Editing a minibinder against a Planctomycetia restriction endonuclease

The starting design was a 67-residue minibinder that laid two helices against a restriction endonuclease from Planctomycetia. Nothing here was measured: every structure and every outcome is a computed prediction.

Target sequence: MGGMIPSMPQTPFWHLAPTDGRQKKPFQQEIFLLETYVAGLFFAENLQDVEVFLVPGFRLELLREPQNEYDEQAIQIFVSPKGRPKQRIGYVPRAKNEILSRLMDAGKFLYGIIQEKHPHTDGQFDLTIRIFMED

Starting design: DKEVREFRKFQYKVGRAFKKYAKENGLTKKEYDFYSMAIMDILSPILDELLEKQRKRREANGGKEDD

The two are predicted to dock like this:
Amino acid sequence: MGGMIPSMPQTPFWHLAPTDGRQKKPFQQEIFLLETYVAGLFFAENLQDVEVFLVPGFRLELLREPQNEYDEQAIQIFVSPKGRPKQRIGYVPRAKNEILSRLMDAGKFLYGIIQEKHPHTDGQFDLTIRIFMED
Amino acid sequence: DKEVREFRKFQYKVGRAFKKYAKENGLTKKEYDFYSMAIMDILSPILDELLEKQRKRREANGGKEDD
């Protein structure tokens, strides 16, 4: 064990005694899965209440809706600002939700990041988001 | 891309019309969610087709957006 693990720092955890040159907990990794639009923004209620947060880089919460009568693979997209109730702004498109829903049901943590906001006339807009898995 | 933007505007018109109907007819949350999902599912394939056409134009155009 005296050889050193490249880039390995101090403490161990795998089999797994503390020591001298043991592995640290690995870096939390973010794995890009896909890019998509937010489906159903045009049905969102009170979107103006959260529009100020809908900027590139803002983190969106993804929540499964397995009880959804129309689509058992449904994945909801929420804006969850600190100090305020979360607000659903739409869904992951049905065409893109099969693999994602299976990952979430297997216990993986998925989230979205706003990539771009595309304005339209009359203050309407759409969103492009990227979906990541946290390892 | 003009086709995508115009379809997005159309989606908002559909959304407004359904919200008006739902309010006037007292739809429950469950009914609202079911029908709004159905409308999304009907419209999404059209949007997907338009987005794919946009992607193909960008590839043919060296990655430049031509709208």

On the binder's first helix, R8 formed a salt bridge with target D126, while Q11 and Y12 lay against target F42. Binder F18, K19, S36, I39 and M40, drawn from both helices, gathered around target F43. Along the second helix, F34, M37 and A38 covered target Y70, and L47, D48 and L51 met target Y37. Binder K30, D33 and D41 paired with the opposite charges of target E69, R88 and R94, respectively.

Each mutant was built from, and compared with, the best design up to that point, called the parent sequence. Edits always refer to binder positions.

K19S, in the first helix, left predicted affinity about the same. The lysine had rested on target F43 and hydrogen bonded to the backbone of target F42 and A44, whereas serine only grazed F43. Those bonds apparently added little net benefit. The edit was not kept.

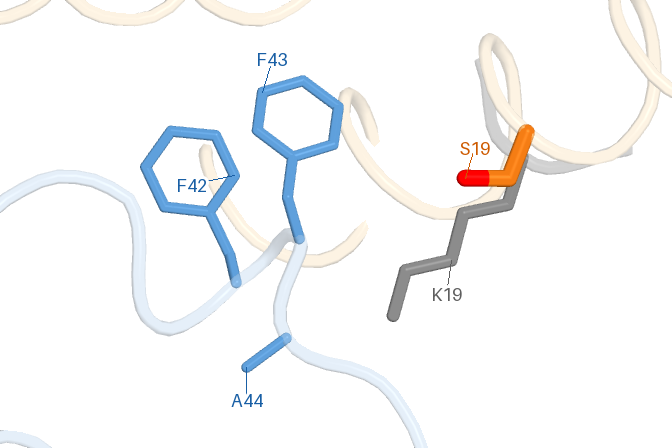
K19S near target F42, F43 and A44, with the old side chain in gray, the new one in orange and target residues in blue. Dashes in these pictures mark polar contacts in a single prediction; some don't hold up in repeat predictions, and the text doesn't count them.

S44Y, in the second helix, scored level with the parent sequence and was set aside. Serine had hardly reached target Y37, while tyrosine spread over target Y37, A39 and F42 and bonded to the G40 backbone. However, binder M40 lost target Y91 and binder L43 lost target F42, which may have offset the gain.

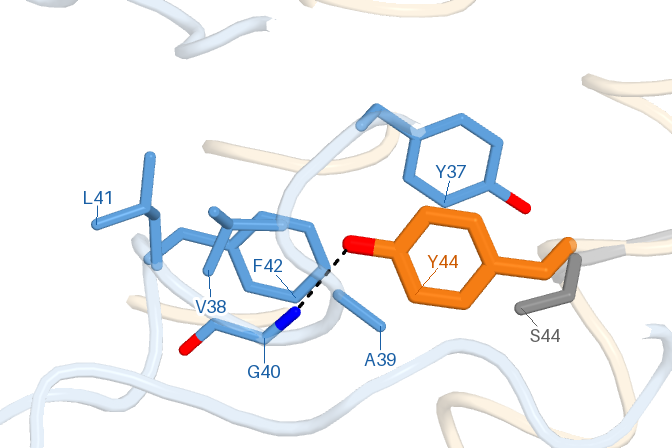
S44Y beside the target stretch from Y37 to F42.

S44D scored above the parent sequence and was carried forward. Aspartate turned the glancing contact with target Y37 into a steady one, without the losses that accompanied tyrosine. A modest increase in size may suit this spot, although the added negative charge could also have mattered.

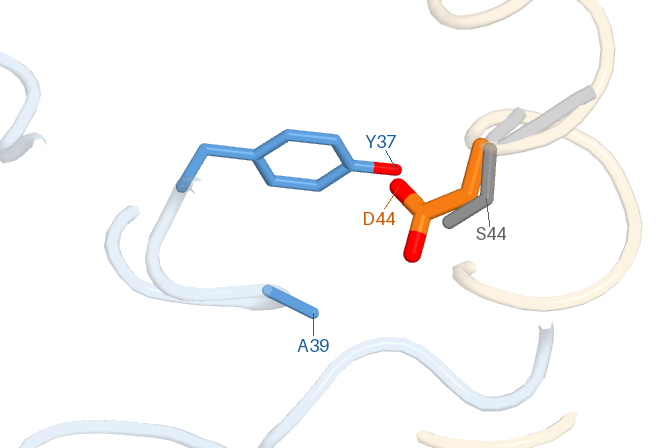
S44D with target Y37 and A39.

With Q11F+Y32K+F34I, predicted affinity was far lower. Binder position 11 shifted from target F42 to F43, and binder F18 lost its contact with that ring. K32 traded a hydrogen bond to the target F43 backbone for a salt bridge with target E45, and I34 scarcely reached target E69 and Y70, which phenylalanine had covered. Bonds to the backbone of target F125 and A44 also disappeared. No single edit could be blamed, and all were dropped.

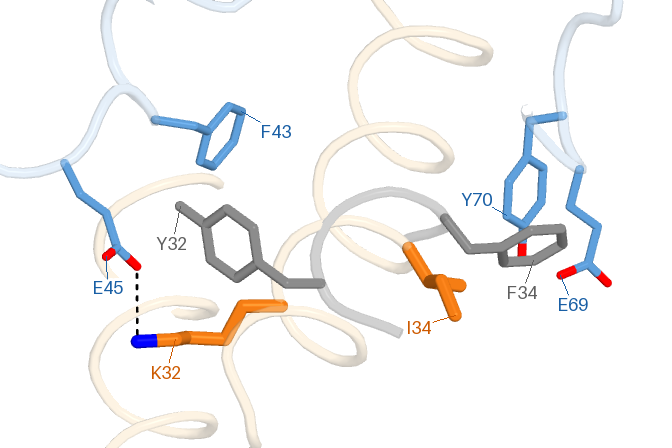
Y32K and F34I with target F43, E45, E69 and Y70.

A38V made no appreciable difference to the modelled interaction and was not kept. Alanine and valine both sat against target Y70 from the second helix, suggesting room for a little more bulk but nothing further to reach.

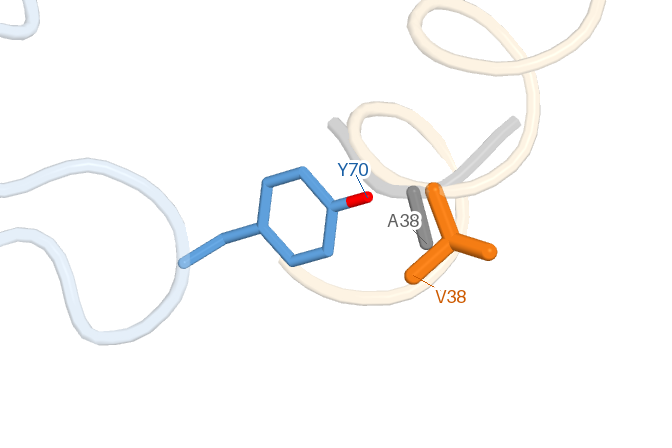
A38V next to target Y70.

The K19I mutant scored about even with the parent sequence, so lysine stayed. Isoleucine retained contact with target F43 and touched target E45, but gave up the bond to the target A44 backbone. As with serine, the lysine's hydrogen bonding seemed dispensable.

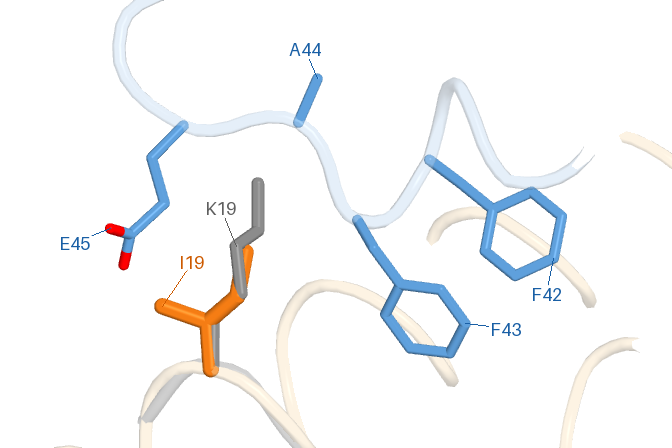
K19I with target F42, F43, A44 and E45.

R8L+Q11L+D48W weakened the modelled interaction and was discarded. L8 stayed against target H120 but could not form the salt bridge with target D126, while L11 met target F42 as glutamine had. W48 replaced a hydrogen bond to target Y37 with packing against that ring and target T128, and binder L47 lost its own contact with the ring. The new nonpolar contacts perhaps failed to repay the lost polar ones, though the edits' effects could not be separated.

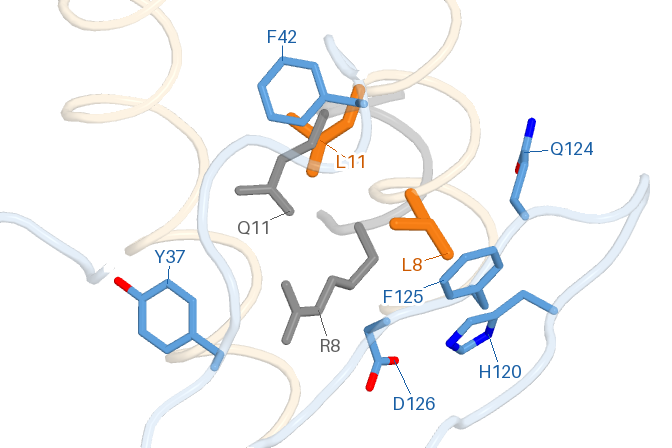
R8L and Q11L with target Y37, F42, H120, Q124, F125 and D126.

E49V raised predicted affinity, and this mutant became the parent sequence. Neither glutamate nor valine at this second-helix position made a lasting contact with the target, so the contacts did not explain the gain.

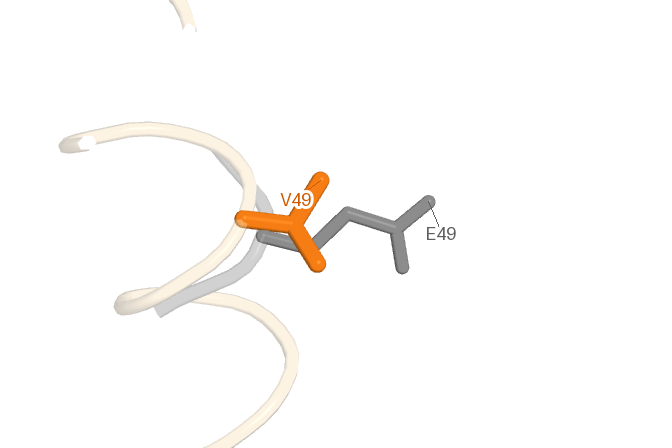
E49V on the binder, with no target residue near enough to be drawn.

After R8Y, predicted affinity was essentially unchanged, and arginine was retained. Tyrosine lay against target H120 and D126 as arginine had, but without the salt bridge. Covering these residues may matter more than pairing charges here.

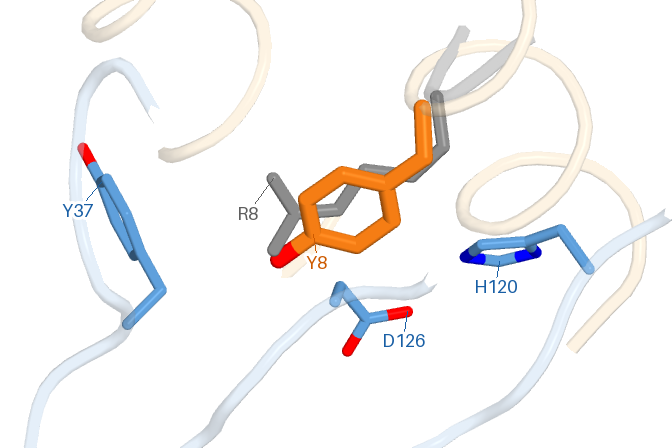
R8Y with target Y37, H120 and D126.

M37F scored below the parent sequence and was dropped. Methionine had reached from the second helix to target N68, Y70 and Y91. Phenylalanine kept those neighbors and added target D71 and A74. One possible cost was pressing a nonpolar ring against the D71 carboxylate without offering it a hydrogen bond.

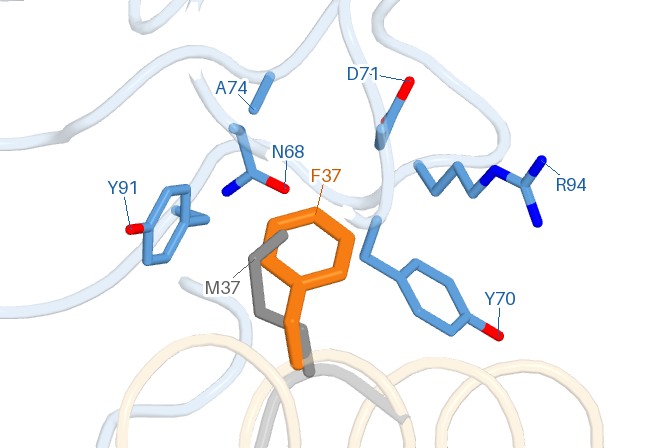
M37F among target N68, Y70, D71, A74, Y91 and R94.

The modelled interaction got stronger with D1S+Y12N+M37Y, and all three edits were carried forward. Binder Y37 lay among target Y70, D71, A74 and Y91, much as phenylalanine had, but also hydrogen bonded to D71. In the first helix, N12 gave up the tyrosine's contact with target F42 and its bond to the target F125 backbone, bonding instead to target H120 and D122. Binder position 1 had no stable target contact before or after. The new polar pairings were a plausible source of the gain, but no edit was tested alone.

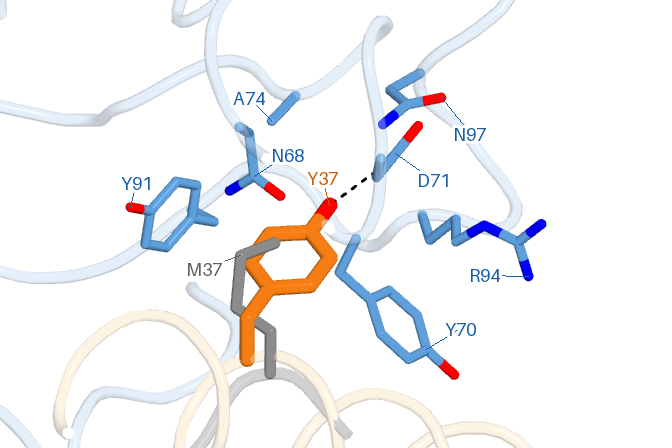
M37Y among target N68, Y70, D71, A74, Y91, R94 and N97.

D33G scored far below the new parent sequence and was rejected. Aspartate had formed a salt bridge with target R88, despite the nearby negative charge of target E65, and glycine engaged neither. Hydrogen bonds from binder N12, K19 and Y32 were also lost. Because glycine tends to loosen helices, both the missing charge and a less stable second helix may have contributed.

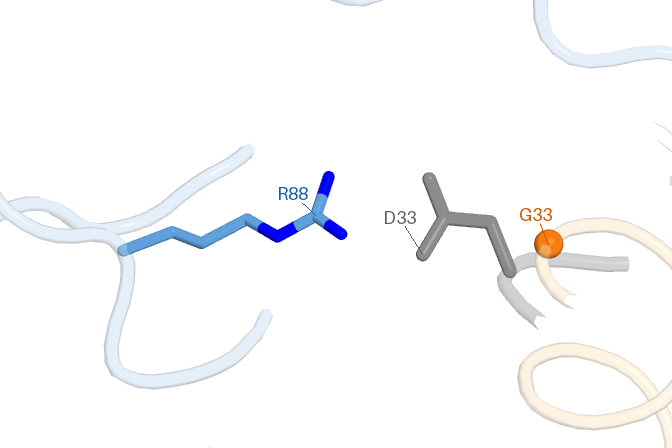
D33G opposite target R88.

Predicted affinity was much lower for R8Y+S36F+L51V, which was not kept. Y8 again lacked the salt bridge to target D126, and the shorter V51 no longer reached target Y37. F36 put a large ring against target G40, F43 and Y91, where serine had met only F43. Since R8Y alone had been neutral in an earlier parent sequence, crowding at binder position 36 or the loss at 51 seemed the likelier cause.

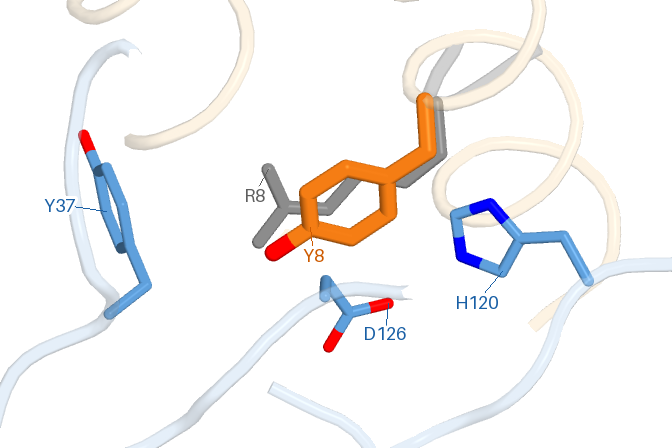
The R8Y edit of this mutant, with target Y37, H120 and D126.

L51E made the modelled interaction weaker, so leucine stayed. It had leaned on target Y37 from far along the second helix, whereas glutamate found no stable partner. This suggested that the target ring favors a nonpolar neighbor long enough to reach it.

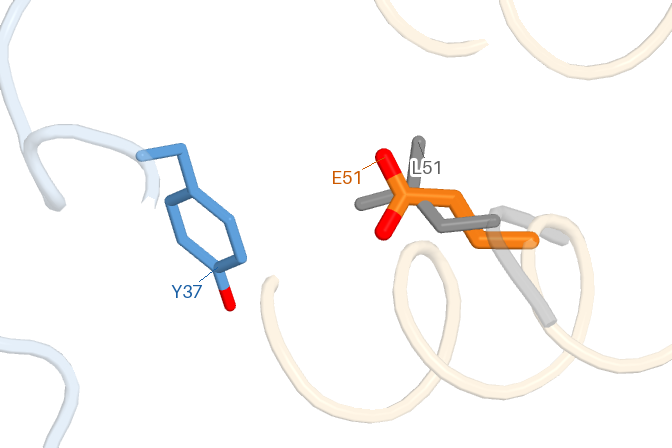
L51E near target Y37.

Y37W in the binder lowered predicted affinity and was dropped. Tryptophan still met target Y70, D71 and Y91, but lost target A74 and the hydrogen bond to D71. The salt bridge from binder K30 to target E69 also broke. Together with M37F, this suggested that an aromatic ring was not enough, and that tyrosine's shape and hydroxyl suited the site.

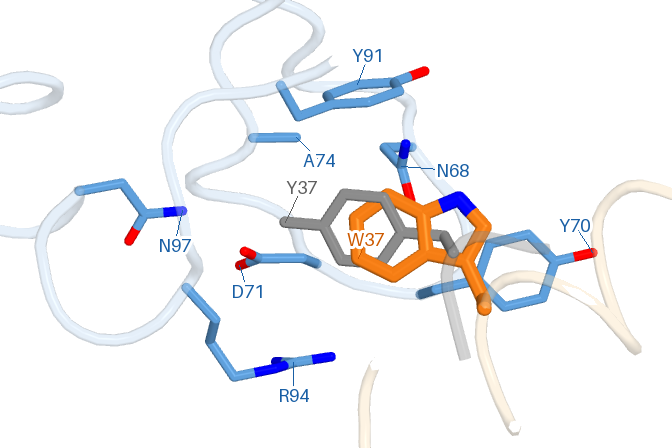
Binder Y37W among target N68, Y70, D71, A74, Y91, R94 and N97.

F18Y+K19V+S36I scored far below the parent sequence and was discarded. All three positions bordered target F43: Y18 and I36 remained against it, while V19 only brushed it and lost the bond to the target A44 backbone. These modest contact changes did not account for so large a drop. Binder position 19 had tolerated serine and isoleucine, so the added hydroxyl at 18 or the branched bulk at 36 was more suspect.

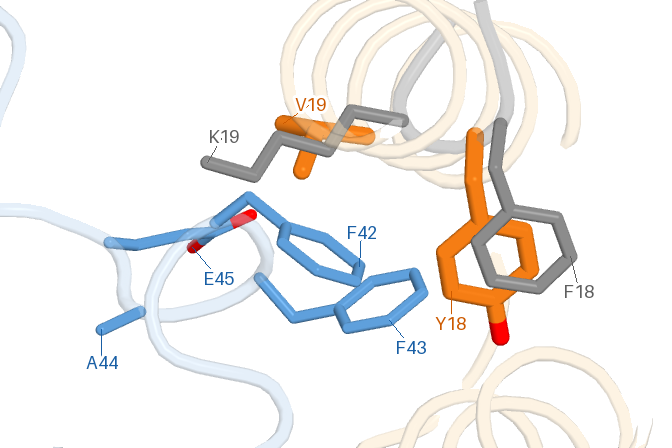
K19V and F18Y with target F42, F43, A44 and E45.

With V14S+D33E+M40F, the modelled interaction got much weaker, and none of the edits was kept. S14 lost valine's faint contact with target F43, while E33 preserved the salt bridge to target R88. F40 added target F42 and F43 to methionine's contacts with target A39, G40 and Y91. Meanwhile, binder Y32 lost its bond to the target F43 backbone, and binder L47 and L51 came away from target Y37. The larger ring may have wedged the second helix out of place, though its effect was not isolated.

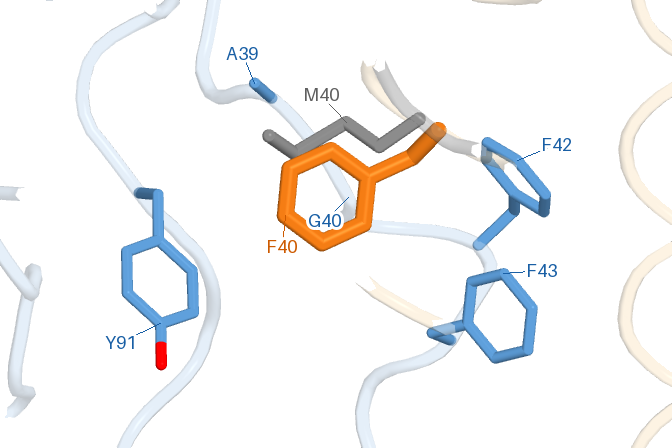
M40F with target A39, G40, F42, F43 and Y91.

F34L scored on a par with the parent sequence, which stayed as it was. Leucine covered target E69 and Y70 as phenylalanine had, and binder M40 regained contact with target F43. A nonpolar side chain with enough reach appeared sufficient here, consistent with the poor contact made earlier by isoleucine, which branches closer to the backbone.

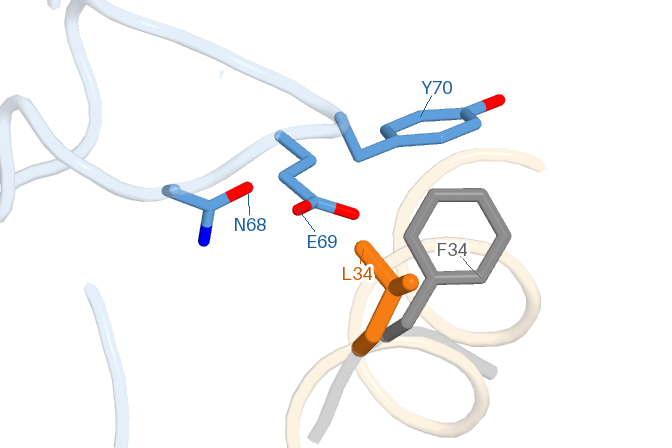
F34L with target N68, E69 and Y70.

F18Y+A38P+I39P gave far lower predicted affinity and was rejected. In the parent sequence, binder F18 and I39 had touched target F43, and A38 had touched target Y70. The mutant could not be placed reliably on the target, so its contacts were unknown. Proline lacks the backbone hydrogen bond donor that a helix relies on, and two in a row probably disrupted the second helix.

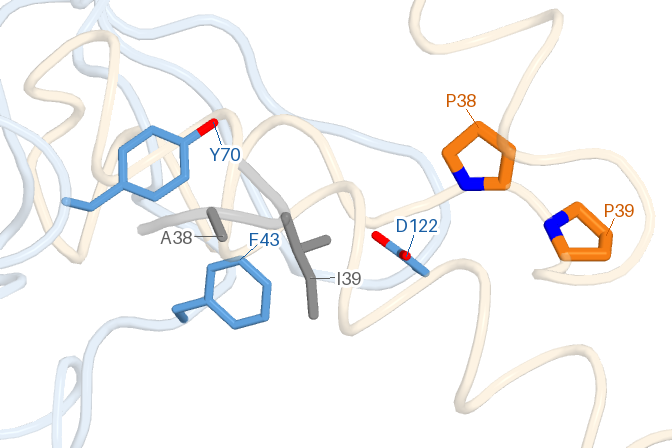
I39P and A38P with target F43, Y70 and D122, shown with the mutant laid onto the pose of the parent sequence.

The best design overall carried D1S+Y12N+M37Y+S44D+E49V. It scored far above the starting design, and its interface was predicted with confidence.

Final design: SKEVREFRKFQNKVGRAFKKYAKENGLTKKEYDFYSYAIMDILDPILDVLLEKQRKRREANGGKEDD

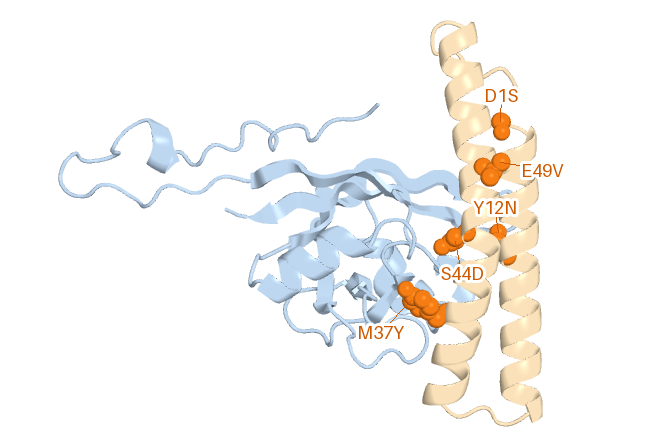
The whole final complex, with the target in pale blue, the binder in pale orange and side chains that differ from the start as orange spheres.

The predictions favor a binder that covers this target's aromatic residues and meets the polar groups around them. Target F42 and F43 take binder Q11, F18, I39, L43 and a small S36, with Y32 bonding to the F43 backbone and a flexible M40 alongside. Target Y70 takes phenylalanine or leucine at binder position 34 and alanine or valine at 38, while tyrosine at binder position 37 adds a hydrogen bond to target D71. Target Y37 is best served by aspartate at binder position 44, a hydrogen bond partner at 48 and leucines at 47 and 51.

Among the polar positions, the predictions most clearly favor keeping binder D33 opposite target R88. The best design also pairs binder K30, D41 and D48 with target E69, R94 and K96, and binder N12 and R16 with target D122, though these pairings were not tested individually. Binder positions 8 and 19 allow some variation, and valine is favored at 49 for reasons the contacts do not show. The predictions argue against glycine or proline in the contacting part of the second helix, phenylalanine or tryptophan at binder position 37, and glutamate at 51. With less certainty, since the evidence comes from combined edits, they also argue against extra bulk at binder positions 18, 36 and 40, even where it adds contacts.